The target was a Methanomicrobiales plasmid stabilization system protein: MTFAVLFRQSAADFLHSLPEKSQRIITAKLAILRIDPYPGSGGDKERLNTDDTEVFRLHIGRTFTAIYLIHTDRNRVEITHLMTIEQAHKRYGRL

The starting nanobody, numbered sequentially along its chain, was: EVQLVESGGGLVKPGGSLRLSCAASGFTFSDYAMAWFRQAPGKEREFVSAISSSGNTYYADSVKGRFTISRDNAKNSLYLQMNSLRAEDTAVYYCARPLDEGEVMLFPDAGYWGQGTLVTVSS

Folding the sequences together gives this model.
Amino acid sequence: MTFAVLFRQSAADFLHSLPEKSQRIITAKLAILRIDPYPGSGGDKERLNTDDTEVFRLHIGRTFTAIYLIHTDRNRVEITHLMTIEQAHKRYGRL
Amino acid sequence: EVQLVESGGGLVKPGGSLRLSCAASGFTFSDYAMAWFRQAPGKEREFVSAISSSGNTYYADSVKGRFTISRDNAKNSLYLQMNSLRAEDTAVYYCARPLDEGEVMLFPDAGYWGQGTLVTVSS
């Protein structure tokens, strides 16, 4: 089972603002979502929200977090945000 | 119906330049990010460059500094200016659009694709 992974413009902009080495690391980690976007035993993927939206977080090393939606009806993952782990805690602590 | 038609491919010597075009129709071009991908024989399709609806640009490491993506919303056209071409740039080049507005394609995933245009870099 394979998911299409697409980036919201804000997420693509954040990625592009980083050094090229960081971009390669983040891109490689995000490619895992094409195969398995759901949380499992590894702990790097986590569901953030229990509302009627499936909002998830992927930890990338100790520095970055990707926030994403899974659109199961279209086998699609949408990367909505990339940010530091600190920024993610501040932003999504209110959800 | 979404249609993407690439043109401008051809044979060029190493160090040369080539400009690819993609004519888009069937959608509001200015609302979507656009991308170029390429596929060399026997290899997977790979990201080359993208440009957002607001004009922000993204490049694969292998082409940064040599290729320039641009768009002309009045002409519904996407361009890729390729300079300092190398043998490893030989591939079929594809124009692509994401499924939805506000998305950028950085992986060769589901979306709308053109037929491709062949670029051959050879002495």
């Amino acid at each position: 089972m394979t998911f299409a992974v697409l980036f919201r413009q804000s997420a693509a902009d954040f990625l592009h603002s980083l050094p090229e080495k960081s971009q390669r690391i983040i891109t490689a980690k995000l490619a895992i979502l094409r195969i398995d976007p759901y949380p499992g035993s590894g702990g790097d993927k986590e569901r953030l929200n229990t509302d009627d939206t499936e909002v998830f977080r992927l930890h990338i090393g100790r520095t970055f977090t990707a926030i994403y939606l899974i659109h199961t009806d279209r086998n699609r993952v949408e990367i909505t945000h990339l940010m530091t782990i600190e920024q993610a805690h501040k932003r999504y602590g209110r959800l | 119906e979404v249609q993407l038609v690439e043109s401008g491919g051809g044979l060029v010597k190493p160090g040369g330049s080539l400009r690819l075009s993609c004519a888009a129709s069937g959608f509001t071009f200015s609302d979507y990010a656009m991308a170029w991908f390429r596929q060399a024989p026997g290899k997977e399709r790979e990201f080359v460059s993208a440009i957002s609806s607001s004009g922000n640009t993204y490049y694969a490491d292998s082409v940064k500094g040599r290729f320039t993506i641009s768009r002309d919303n009045a002409k519904n056209s996407l361009y890729l200016q390729m300079n300092s071409l190398r043998a490893e740039d030989t591939a079929v080049y594809y124009c692509a659009r994401p499924l939805d507005e506000g998305e950028v394609m950085l992986f060769p995933d589901a979306g709308y694709w053109g037929q491709g245009t062949l670029v051959t870099v050879s002495s």

All structures and effects on binding were computational predictions, not measurements.

The first candidate had histidine in place of Tyr58, histidine in place of Gly102 and threonine in place of Ala110. Tyr58, in CDR2, lay against target Ala12 and His16 and hydrogen-bonded to Asp13. In CDR3, Gly102 made a backbone hydrogen bond with target Gln9, and Ala110 grazed target Ala4 and Leu6. The modelled interaction got weaker. No reliable binding geometry emerged, leaving the cause unclear.

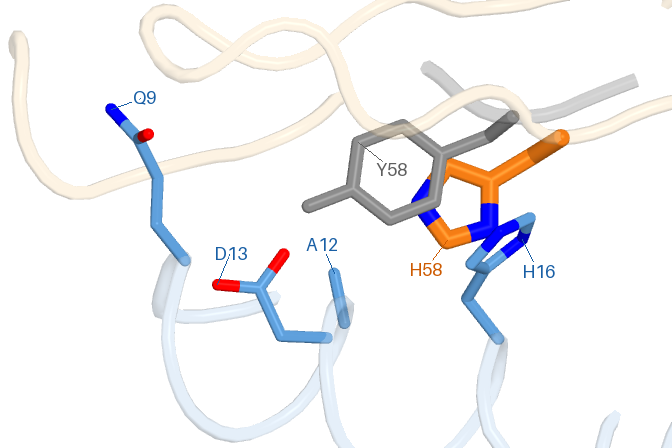
Histidine in place of Tyr58 (old side chain gray, new orange), with target Ala12, Asp13 and His16 in blue. Each close-up shows one of several predicted models, with close polar atoms joined by dashes; the text counts only contacts that most of the models share.

Next, the starting design received glutamate in place of Leu99, a CDR3 residue that only brushed target Arg76. This was predicted to be beneficial, and the candidate became the incumbent. Glu99 formed a salt bridge with target Arg74, suggesting that an acid suited this basic patch.

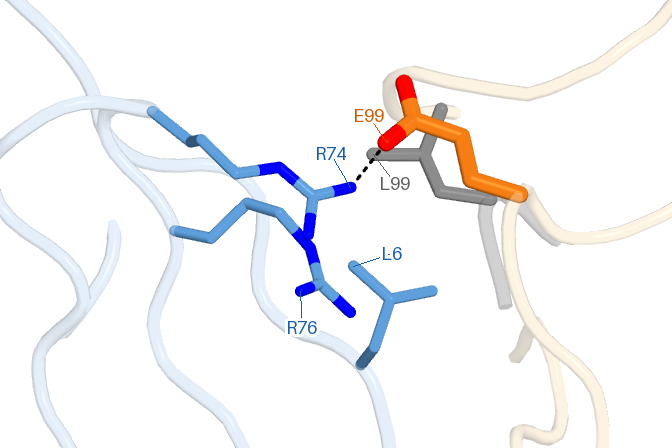
Glutamate in place of Leu99, with target Arg74 and Arg76.

Valine in place of Pro98 changed a CDR3 residue in marginal contact with target Leu6. The modelled interaction became much weaker, and the nanobody could not be placed reliably. So slight a contact did not explain this; proline's rigid ring may have shaped the loop.

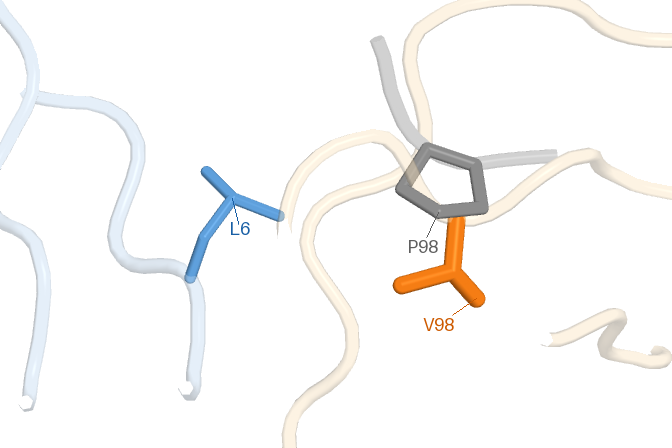
Valine in place of Pro98, overlaid on the incumbent's pose beside target Leu6.

Another candidate combined phenylalanine in place of Ser52, phenylalanine in place of Tyr58 and leucine in place of Phe107. In CDR2, Ser52 and Tyr58 hydrogen-bonded to target Gln9 and Asp13, respectively. Phe107, in CDR3, occupied a largely nonpolar pocket between target strand residues Val5 and Phe7 and helix residues Thr27, Leu30, Ala31 and Arg34. The set was predicted to be strongly deleterious. It gave no dependable complex, and no single mutation could be blamed.

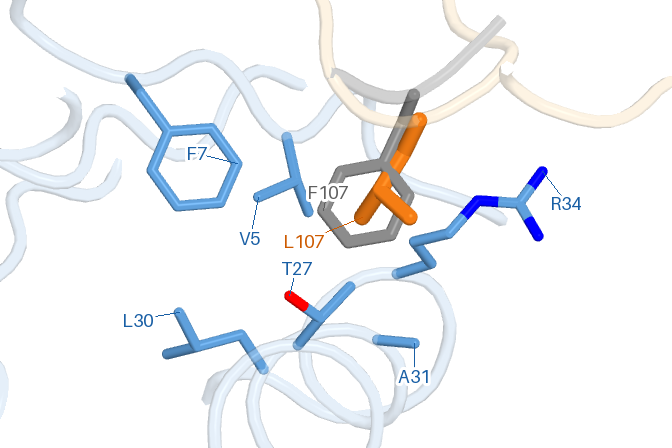
Leucine in place of Phe107, with target Val5, Phe7 and Leu30.

Arginine in place of Tyr58 then altered only the ring lying against target Ala12 and His16. The modelled interaction weakened greatly, with no settled binding mode. A flexible, charged chain probably could not reproduce tyrosine's flat packing, even with the target's acidic Asp13 nearby.

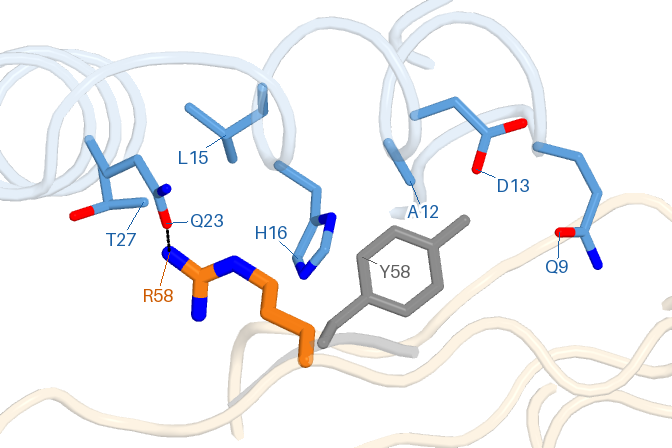
Arginine in place of Tyr58, with target Ala12, Asp13 and His16.

Glutamine in place of Ser52 and serine in place of Tyr58, the partners of target Gln9 and Asp13, came with methionine in place of Asp109. That CDR3 aspartate touched target Ala4, hydrogen-bonded to the Val5 backbone and paired with Arg34. The combination was predicted to be highly deleterious. Its geometry was uncertain, but losing either the ring or the salt bridge could have contributed.

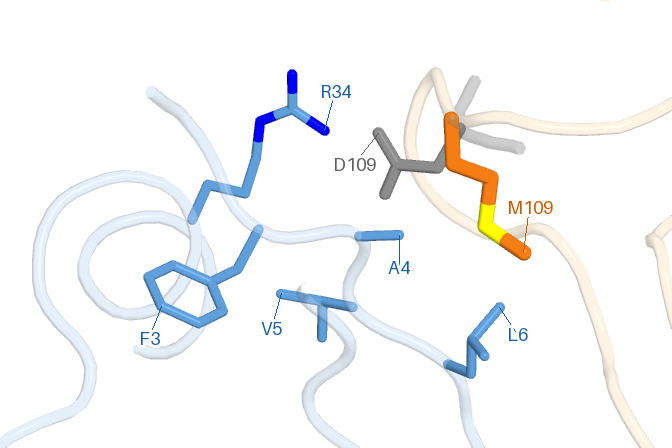
Methionine in place of Asp109, with target Ala4, Val5 and Arg34.

The next candidate carried aspartate in place of Ser54, glutamate in place of Asp100 and leucine in place of Glu103. Ser54, in CDR2, hydrogen-bonded to target Gln9. In CDR3, Asp100 formed salt bridges with target Arg74 and Arg76, while Glu103 touched target Leu6 and paired with Arg76 but sat near the like-charged Glu78. The modelled interaction got much stronger, and all three mutations were carried forward.

Leu103 packed against target Leu6, Arg8 and Glu78, Glu100 kept both bridges while adding packing on target Arg76, and Asp54 merely grazed target Gln9. Elsewhere, binder Met105 gained contact with target Leu6, and binder Thr57 lost its hydrogen bond to target His16. Relieved repulsion and better packing were plausible causes, although no mutation was tested alone.

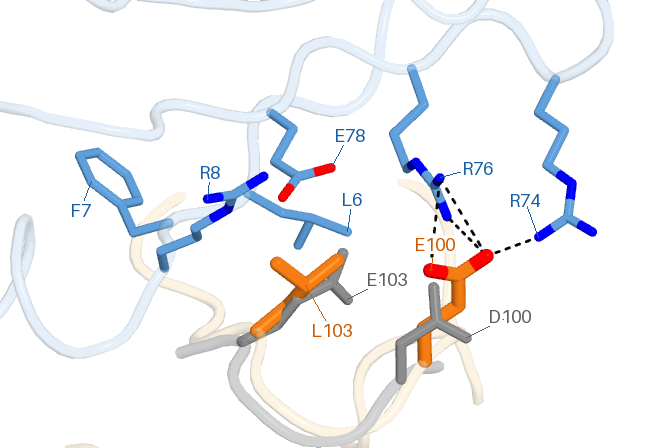
Leucine in place of Glu103 and glutamate in place of Asp100, with target Leu6, Arg74, Arg76 and Glu78.

The new incumbent received only leucine in place of Phe107, the ring spanning the target's strand and helix. This was predicted to be strongly deleterious. Leu107 retained target Val5 and Phe7 but lost the helix, apparently leaving the pocket underfilled.

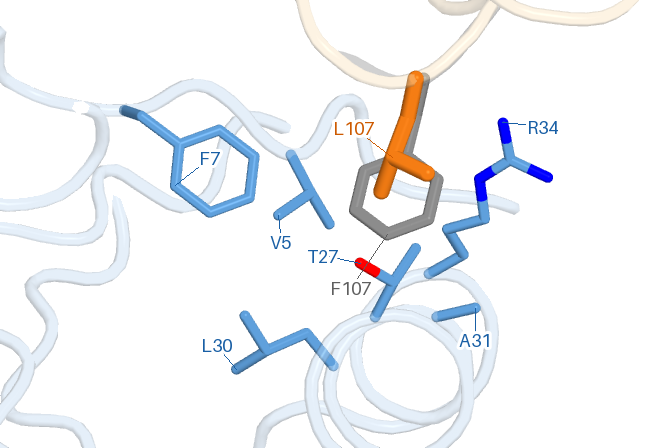
Leucine in place of Phe107, with target Val5, Phe7, Thr27 and Leu30.

Glutamine in place of Ser53, tryptophan in place of Glu100 and isoleucine in place of Gly102 followed together. Ser53, in CDR2, skimmed target Gln9, Glu100 bridged target Arg74 and Arg76, and Gly102 now only brushed target Phe7, Arg8 and Gln9. The modelled interaction was far weaker, with no trustworthy placement. Lost charge pairing or crowding at the glycine might have been responsible.

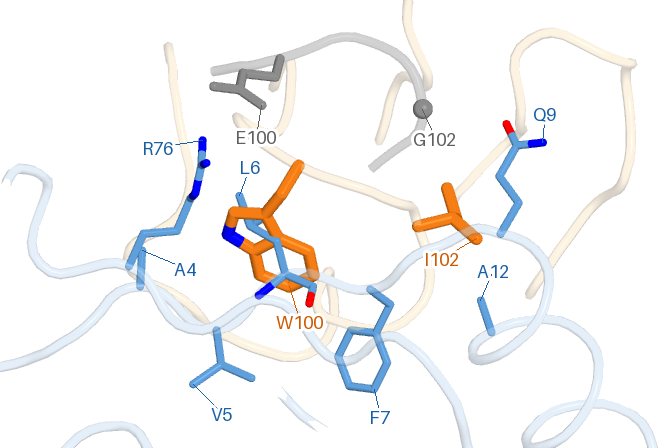
Tryptophan in place of Glu100 and isoleucine in place of Gly102, overlaid on the incumbent's pose with target Phe7, Gln9 and Arg76.

Serine in place of Asn56 changed a CDR2 residue that hydrogen-bonded to target Asp13. The mutation was predicted to be beneficial and joined the incumbent. Binder Ser56 and Asp54 both now hydrogen-bonded to target Gln9, so the shorter side chain may have let the loop settle around that glutamine.

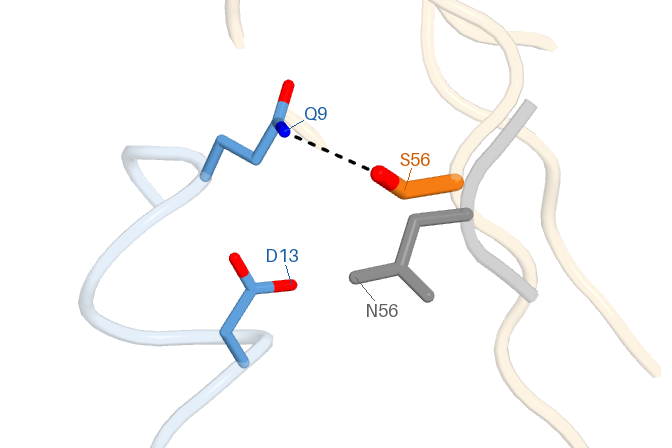
Serine in place of Asn56, with target Gln9 and Asp13.

Tryptophan in place of Phe107 enlarged the ring in the target's nonpolar pocket. The modelled interaction got weaker. Trp107 reached the same target residues, but other contacts shifted: target Gln9 lost its bond to binder Ser56 and gained one to binder Gly102. The extra bulk perhaps nudged the nanobody out of position.

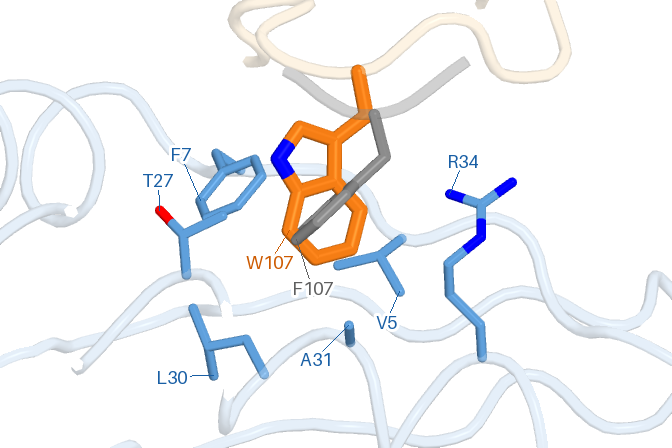
Tryptophan in place of Phe107, with target Phe7, Leu30 and Arg34.

A further candidate had arginine in place of Glu100, methionine in place of Gly102 and leucine in place of Val104. Glu100 paired with the target arginines, Gly102 had no persistent contact, and Val104 touched target Ala12 and shared a backbone hydrogen bond with Phe7. These CDR3 mutations were predicted to be severely deleterious. The complex was poorly defined, though repulsion from the basic patch and crowding were both plausible.

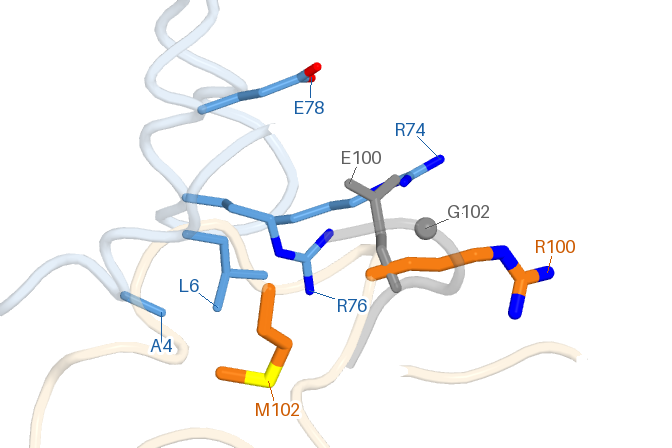
Arginine in place of Glu100 and methionine in place of Gly102, overlaid on the incumbent's pose with target Arg74 and Arg76.

Threonine in place of Asp54 and histidine in place of Ser56, both partners of target Gln9, accompanied threonine in place of Phe107 in the pocket. The modelled interaction weakened sharply. Thr54 and His56 scarcely reached target Gln9, while Thr107 hydrogen-bonded to the target's Val5 backbone, probably a poor exchange for the ring's packing.

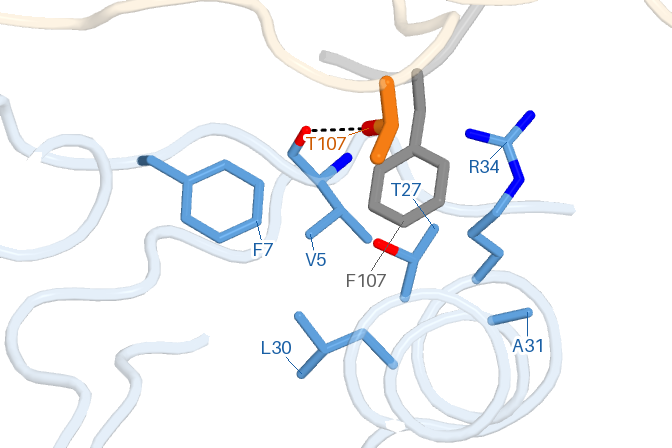
Threonine in place of Phe107, with target Val5, Phe7 and Leu30.

Lysine in place of Phe107 again changed the residue between target Phe7 and Leu30. It was predicted to be highly deleterious and yielded no convincing arrangement. Burying a charge among nonpolar side chains was probably costly.

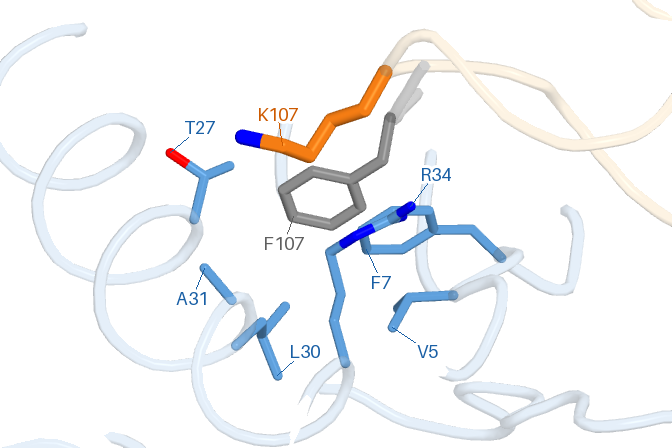
Lysine in place of Phe107, with target Phe7, Leu30 and Arg34.

With isoleucine in place of Phe107 in the same pocket, the modelled interaction got weaker. Ile107 kept target Val5, Phe7, Thr27 and Leu30 but missed Ala31 and Arg34. Retaining part of the helix may explain why the penalty was milder than leucine's had been in the earlier incumbent.

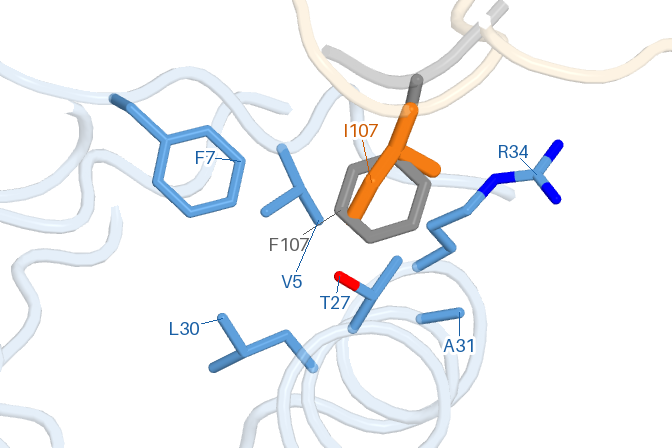
Isoleucine in place of Phe107, with target Thr27, Leu30, Ala31 and Arg34.

Aspartate in place of Tyr58 was combined with isoleucine in place of Leu106 and glutamate in place of Asp109. Tyr58 and CDR3's Leu106 shared target Ala12 and His16, Leu106 also touched target Phe7, and Asp109 engaged target Ala4, Val5 and Arg34. The set was predicted to be strongly deleterious. Asp58 made little contact, Ile106 kept only target Phe7, and the CDR2 bonds to target Gln9 disappeared. Because Glu109 preserved its polar contacts, lost helix contact seemed the likelier cause.

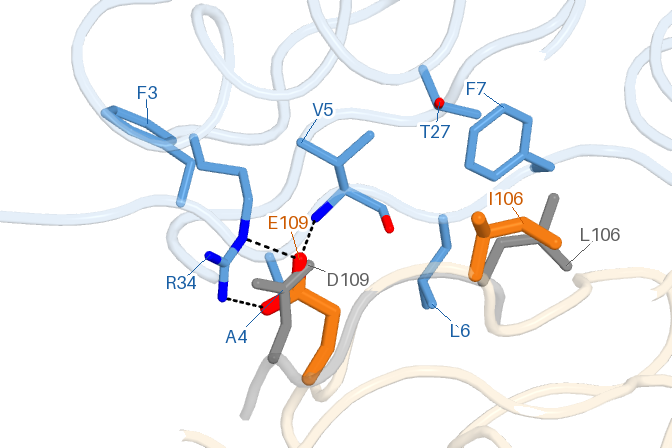
Glutamate in place of Asp109 and isoleucine in place of Leu106, with target Val5, Phe7 and Arg34.

Glutamate in place of Pro108 changed a CDR3 residue that grazed target Arg34. The modelled interaction became much weaker. Glu108 formed no salt bridge, and binder Pro98, Leu103 and Leu106 lost packing on target Leu6, Phe7 and His16, respectively, suggesting that the proline had organized the loop.

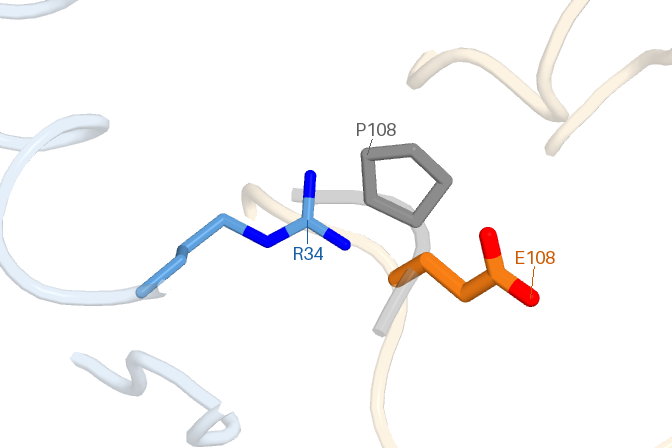
Glutamate in place of Pro108, with target Arg34.

The best design carried Asp54, Ser56, Glu99, Glu100 and Leu103, and its modelled interaction was much stronger than the starting nanobody's: EVQLVESGGGLVKPGGSLRLSCAASGFTFSDYAMAWFRQAPGKEREFVSAISSDGSTYYADSVKGRFTISRDNAKNSLYLQMNSLRAEDTAVYYCARPEEEGLVMLFPDAGYWGQGTLVTVSS

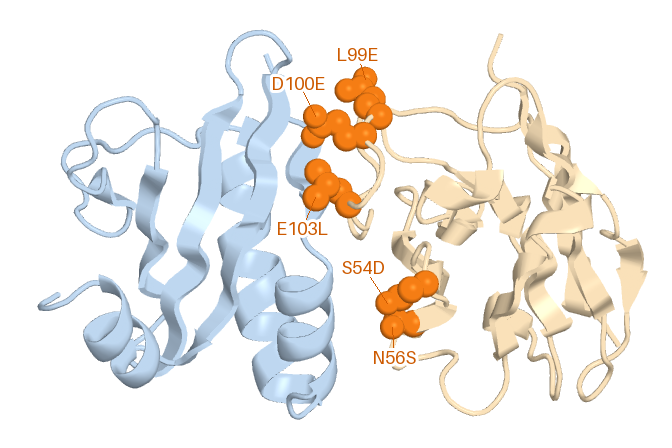
The final complex, with the target pale blue, the binder pale orange and the mutated side chains as orange spheres.

Overall, the predictions favored binder Phe107 in the pocket between the target's strand and helix, and binder Tyr58 against target Ala12, Asp13 and His16. They favored acids at binder positions 100 and 109, facing target arginines, and at 99, although its salt bridge did not persist in the final model. Nonpolar binder residues 103 to 106 covered target Leu6 and Phe7, while short polar side chains at 54 and 56 engaged target Gln9. Several of these preferences rested on contacts or combined mutations alone. The predictions argued against smaller, larger or charged residues at binder position 107, against replacing Tyr58, Pro98 or Pro108, and, more tentatively, against bulk at Gly102 or an acid beside target Glu78.